The starting design was a 73-residue minibinder aimed at an outer membrane protein beta-barrel domain-containing protein from Dyadobacter. All structures and binding changes described here were computed, not measured in the lab.

Target: MIRYFAAFLLILGMLGHSASAQEASITEWRKDREEAFDQPSKPTPREKKATEPSLPRWSAGLNGGYAYRLFRAGRVYSHDEQEYIKDLKSGIAFGGDIAYFPWKHVGFGLRYEMYKGKANLDSLQSEKVTIQHLSGALIHRSFLKNGKTAILTSLLLGYQPYENKSAVGAQQFTFSGKTMNWGVSVGIEQPISPKFALNLTGTAMMGAIYRLQRKTEFSTETLHLSKDDSVDLSRFSLTLGFRFL

Starting binder: MNEVNRILFFLFLDEYQKALEEGKPPELKVIEEDGETFYYYEFDLPGDVLLYFFFVVDEEGRLRRFARVERKQ

The binder's first helix laid Ile7, Leu8, Phe10 and Leu11 against a largely hydrophobic target surface including Val168, Phe173, Phe175, Leu223 and Leu225. Its N-terminal loop lay by the target's Phe71 and Ala73, while its strands reached the target's Arg75, Tyr77 and Leu124. Each mutant was made from the best design so far, the incumbent, and compared with it.

## Mutant 1: N2I, R71K

This variant was predicted to bind about as tightly as the starting design, which stayed the incumbent. In the binder's N-terminal loop, Ile2 touched the target's Ala73 and Gly74 instead of Phe71 and Ala73. On strand 4, Lys71 gave up the arginine's hydrogen bond to the target's Ser123 and only grazed Leu124, with no evident net cost.

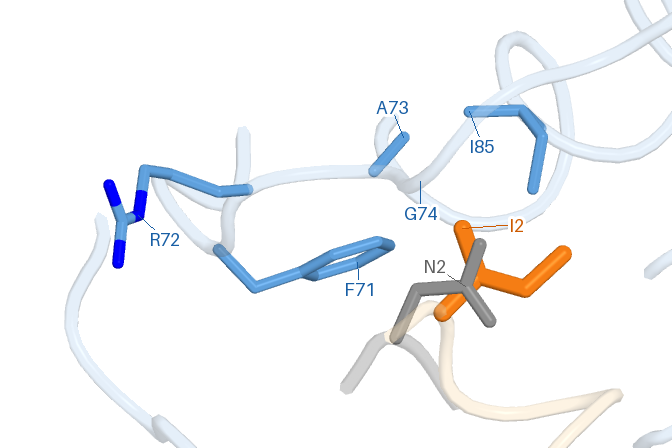
N2I near target Phe71, Ala73 and Gly74, with the old side chain gray, the new one orange and target residues blue. The close-ups each come from a single predicted structure, whose polar contacts are dashed; the text follows the consensus of the predictions, so the two can differ.

## Mutant 2: E3A

Predicted affinity was maintained after E3A, and the incumbent stayed. The binder's Glu3 had a salt bridge to the target's Arg69 and hydrogen bonds to Tyr162 and Asn164, whereas Ala3 made no lasting contact. Removing a negative charge near the target's Glu127 may have offset those losses.

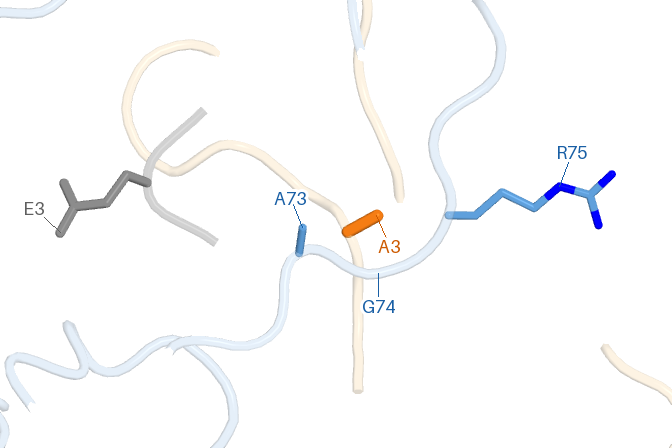
E3A near target Ala73, Gly74 and Arg75, with the old binder laid onto the new pose.

## Mutant 3: I7V, F9Y

Going by the prediction, this pair may well tighten binding, and it became the incumbent. In helix 1, Val7 kept isoleucine's contacts with the target's Glu127 and Phe175 and added Ser166. Tyr9 reached the target's Asp229, where phenylalanine had no stable partner. The binder's Asn5 also gained a hydrogen bond to Glu127, while its Glu3 lost the salt bridge. The helix may have seated better, but neither mutation can be credited separately.

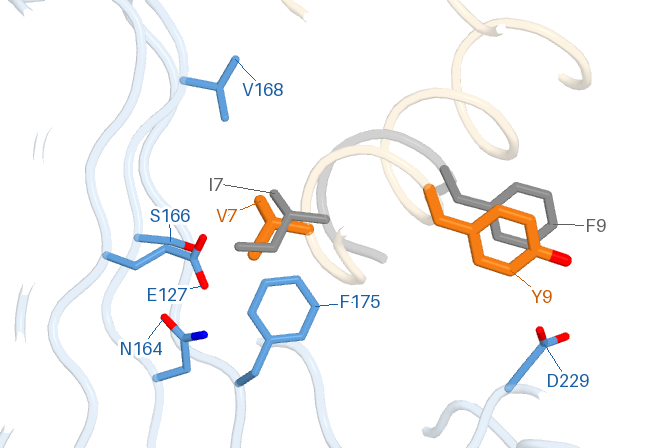
I7V and F9Y with target Glu127, Ser166, Phe175 and Asp229.

## Mutant 4: F66D

The F66D variant was predicted to bind less tightly and was dropped. On strand 4, Phe66 had rested against the target's Arg75 and Tyr77. Asp66 hardly reached either, and the pose shifted. A short carboxylate probably could not replace the ring's broad surface, even beside an arginine.

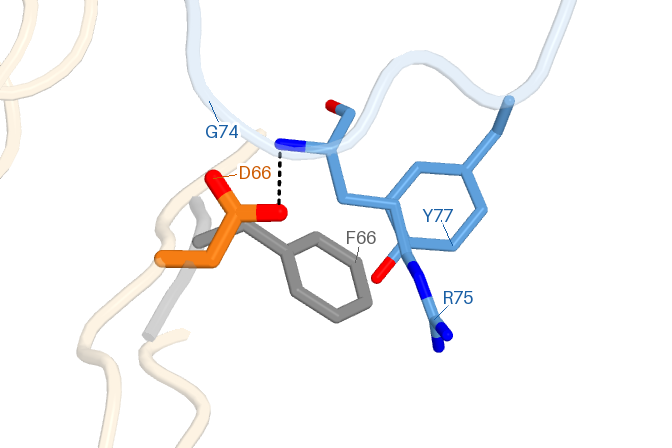
F66D beside target Arg75 and Tyr77.

## Mutant 5: L8I, L11I

Computed affinity decreased with these helix mutations, so the incumbent stood. Ile11 kept leucine's contacts with the target's Val168 and Phe173, but Ile8 lost Val168 and only brushed Gln125. The binder's Asn5 lost its hydrogen bond too. Isoleucine branches closer to the backbone than leucine, so shape may have mattered, with position 8 the likelier cause.

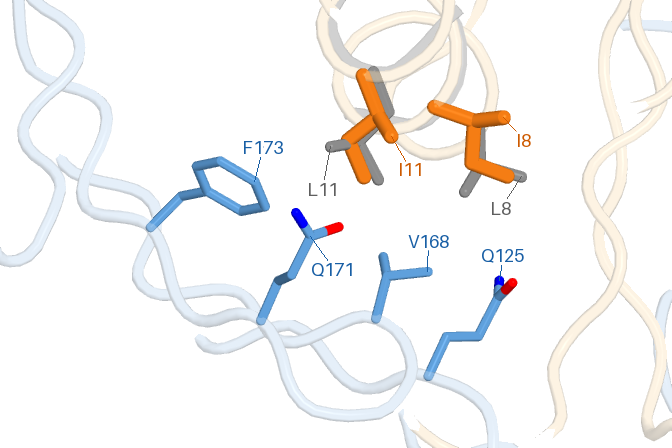
L8I and L11I facing target Gln125, Val168 and Phe173.

## Mutant 6: N2E

On its own, N2E may well strengthen binding in the model, and it was carried forward. The binder's Asn2 had by then only skimmed the target's Asp228, whereas Glu2 lay against Gly74. No salt bridge appeared, so the contacts explain little of the gain.

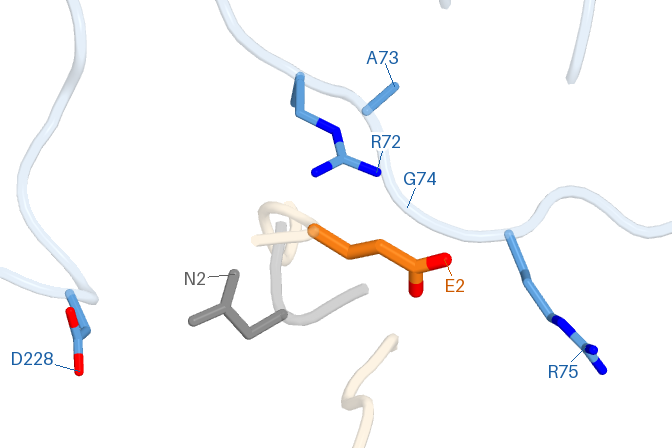
N2E with target Gly74, Arg75 and Asp228.

## Mutant 7: V7W

The V7W variant was predicted to bind far less tightly and was discarded. Trp7 still touched the target's Glu127 and Phe175, with Asn164 replacing Ser166. However, the binder's Glu3 and Asn5 lost hydrogen bonds to the target's Gly74 and Glu127. A site that took valine and isoleucine was probably too cramped for an indole ring.

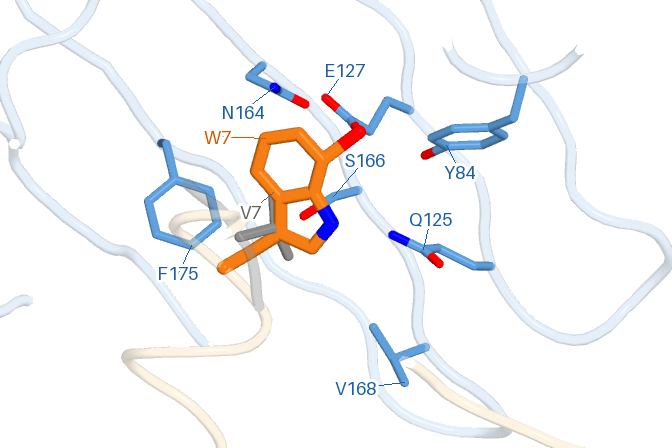
V7W among target Glu127, Asn164, Ser166 and Phe175.

## Mutant 8: L8Q, G47L

Predicted affinity fell sharply with this pair, which was not kept. The binder's Leu8 had sat against the target's Gln125 and Val168, and its loop residue Gly47 just grazed Ala170. The mutant could not be placed reliably. A polar group at position 8 or the loss of glycine's flexibility could each have been responsible.

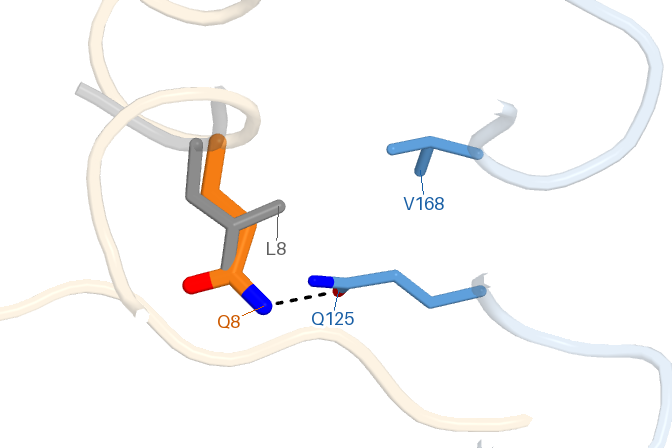
L8Q with target Gln125 and Val168.

## Mutant 9: L8H, F38L, F66Y

By the prediction, this combination may well bind much more weakly, and the incumbent remained. His8 hydrogen-bonded to the target's Gln125 but lost Val168. Tyr66 kept the target's Arg75 but lost Tyr77, and Leu38 on strand 2 was as marginal as the phenylalanine it replaced. The new hydrogen bond apparently did not repay the lost packing.

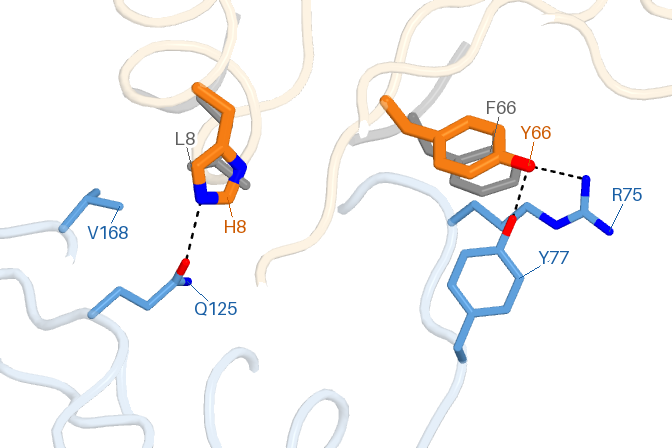
L8H and F66Y with target Gln125, Val168, Arg75 and Tyr77.

## Mutant 10: F38E, L45M

This strand 2 variant was predicted to bind far less tightly and was set aside. Glu38 turned a glancing contact into a salt bridge with the target's Arg75 and a hydrogen bond to Tyr77. Met45, like leucine, hardly touched the target. Meanwhile the binder's Pro46 lost its backbone hydrogen bond to the target's Ala170, and its Val49 left Gly169. Those losses, or the cost of stripping water from the glutamate, may have outweighed the new bonds.

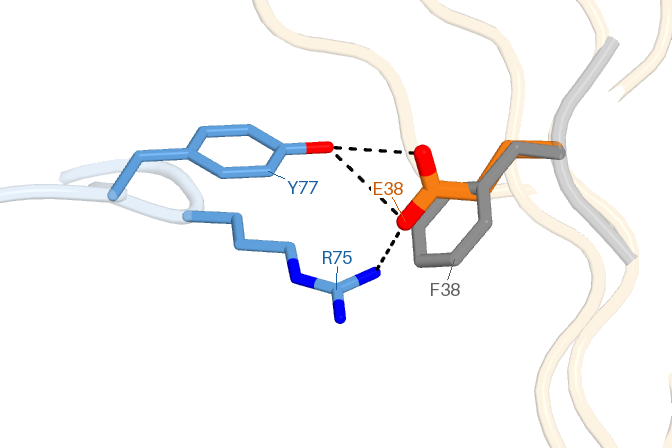
F38E beside target Arg75 and Tyr77.

## Mutant 11: E3Q

Modelled affinity held level after E3Q, leaving the incumbent unchanged. Gln3 kept the backbone hydrogen bonds that Glu3 by then made to the target's Arg72 and Gly74. It also shed a like-charge pairing with Asp232 and bonded to the backbone of Asp228 and Ser230. The contacts looked better, so they do not explain the tie.

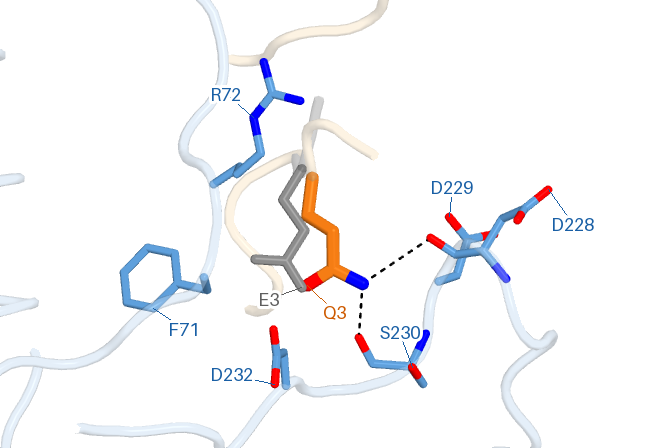
E3Q among target Arg72, Asp228, Ser230 and Asp232.

## Mutant 12: L8F, E70A

This pair may well weaken binding greatly, according to the model, and was dropped. No trustworthy pose emerged. The binder's Glu70 on strand 4 had only brushed the target's Leu124, so suspicion fell on Phe8, whose ring may not fit where leucine met the target's Gln125 and Val168.

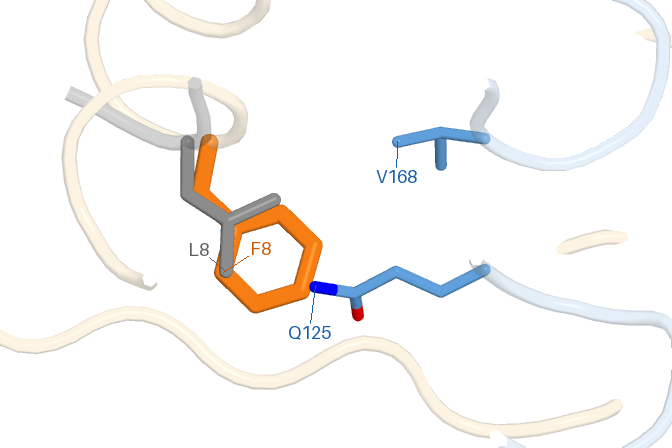
L8F with target Gln125 and Val168.

## Mutant 13: F38L, V49P, R71F

This variant was predicted to bind far less tightly, had no reliable pose and was not kept. The binder's Phe38 had been peripheral, but Val49 had touched the target's Leu124 and Gly169, and Arg71 had engaged Ser123 and Leu124. Proline lacks a backbone NH and could have disrupted strand 3, although its effect was not isolated.

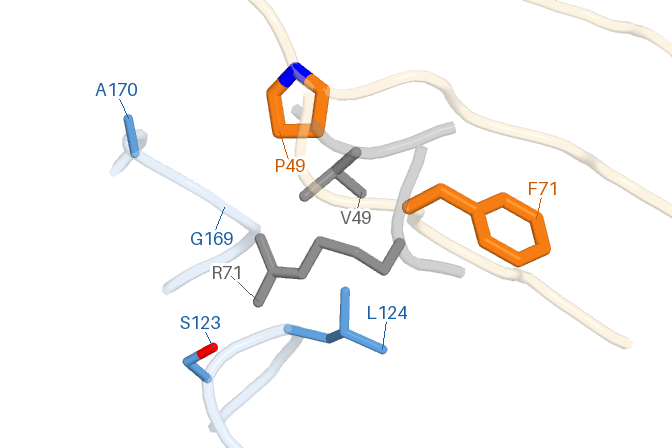
V49P and R71F near target Ser123, Leu124 and Gly169, with the variant laid onto the earlier design's pose.

## Mutant 14: E3Q, R6I, E70I

Predicted affinity increased with these mutations, and all were carried forward. In helix 1, Arg6 had formed a salt bridge with the target's Asp229 and touched Val231. Ile6 instead nestled against Leu212, Leu225 and Val231. Gln3 lay on the target's Phe71 and bonded to the backbone of Arg72 and Asp232, while position 70 stayed marginal. Since E3Q alone had tied, filling that hydrophobic patch was the likeliest explanation, though R6I was never tested by itself.

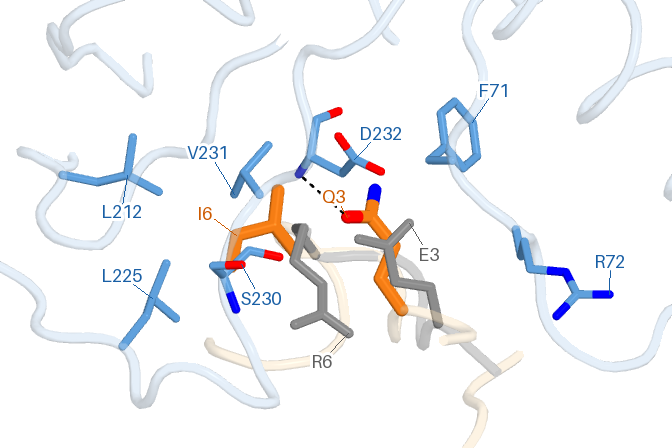
E3Q and R6I with target Phe71, Arg72, Leu212, Leu225, Val231 and Asp232.

## Mutant 15: I6V, D14S, R68I

In the model, this combination may well bind much more weakly, and the incumbent stayed. It shortened the binder's Ile6 and removed the charges behind its salt bridges from Asp14 to the target's Arg214 and from Arg68 to the target's Glu81. With no dependable pose, the blame could not be apportioned.

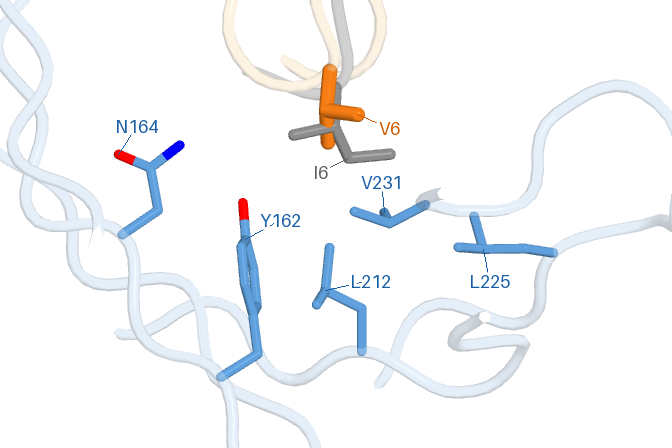
I6V facing target Leu212, Leu225 and Val231.

## Mutant 16: F66M

The F66M variant was predicted to bind about as tightly and did not displace the incumbent. Met66 preserved the contacts with the target's Arg75 and Tyr77. Together with F66D, this suggested that the site needed nonpolar bulk but not necessarily a ring.

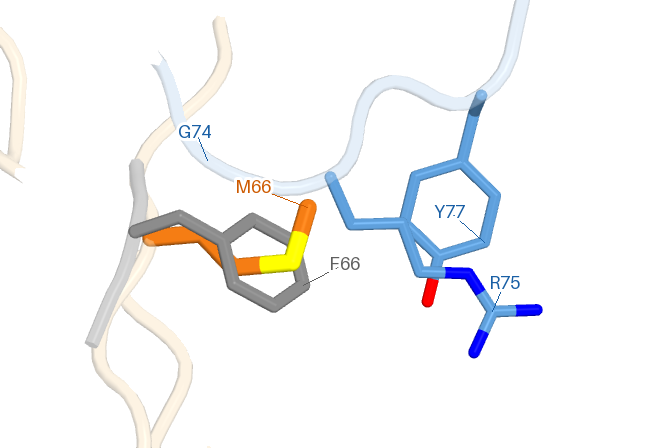
F66M beside target Arg75 and Tyr77.

## Mutant 17: P46Q

Computed affinity was maintained following P46Q, so proline stayed. The binder's loop residue Pro46 had made a backbone hydrogen bond to the target's Ala170 and touched Gln171, while Gln46 held no persistent contact. That bond thus seemed dispensable, making it a doubtful explanation for mutant 10.

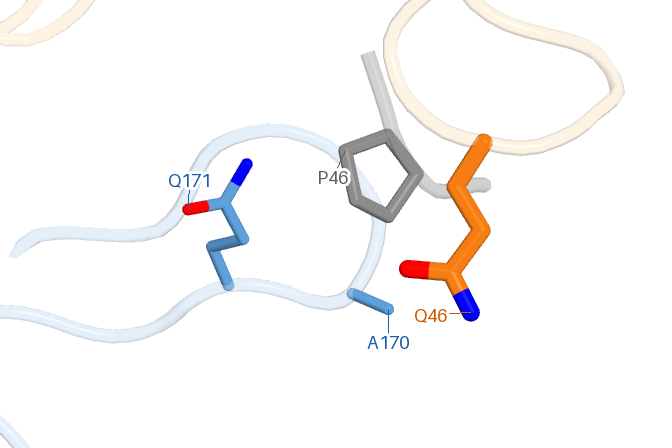
P46Q near target Ala170 and Gln171.

## Mutant 18: E2D, Q3E, I70R

By the prediction, this variant may well match the incumbent, which was retained. Asp2 left the target's Ala73 and sat near the like-charged Asp232, and Glu3 lost glutamine's hydrogen bonds. Arg70 gained a salt bridge to the target's Glu81, which may have compensated.

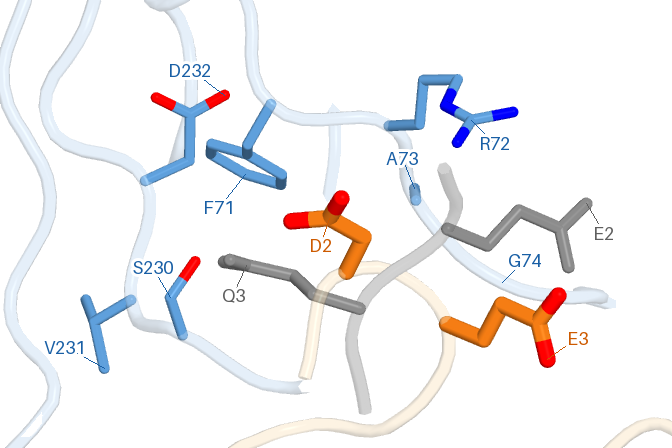
E2D and Q3E near target Arg72, Ala73 and Asp232.

## The resulting design

The best design overall was mutant 14, carrying N2E, E3Q, R6I, I7V, F9Y and E70I. It had a confidently modelled interface and was predicted to bind far more tightly than the start.

Final binder: MEQVNIVLYFLFLDEYQKALEEGKPPELKVIEEDGETFYYYEFDLPGDVLLYFFFVVDEEGRLRRFARVIRKQ

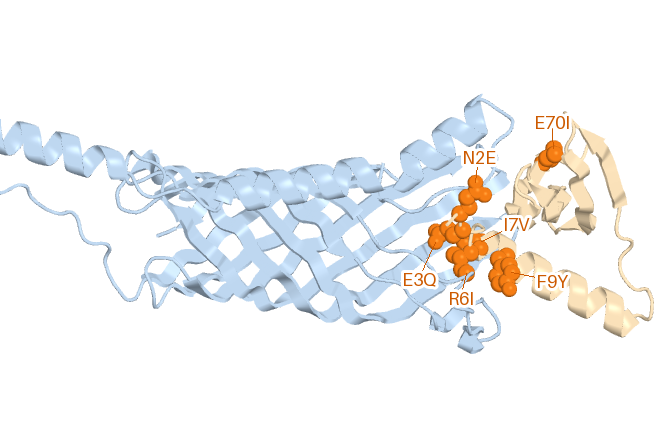
The final complex, with the target pale blue, the binder pale orange and side chains that differ from the start as orange spheres.

For this target, the predictions favored a close-fitting hydrophobic face on the binder's first helix. That meant isoleucine at 6 against the target's Leu212, Leu225 and Val231, compact valine at 7 against Phe175, and leucine at 8 against Val168. The binder's Phe10 and Leu11 extended that face to the target's Leu223 and Phe173. Every replacement of Leu8 fared worse, though always alongside other mutations.

Away from the helix, the predictions favored phenylalanine or methionine at binder position 66 against the target's Arg75 and Tyr77, and glutamate over asparagine at 2. Binder positions 3 and 46 were tolerant. The salt bridges from the binder's Asp14 and Arg68 seemed worth keeping, although neither was tested alone.

The predictions argued against great bulk at 7, aspartate at 66 and, less certainly, proline in strand 3. They also warned against counting on a new hydrogen bond or salt bridge to pay for lost packing.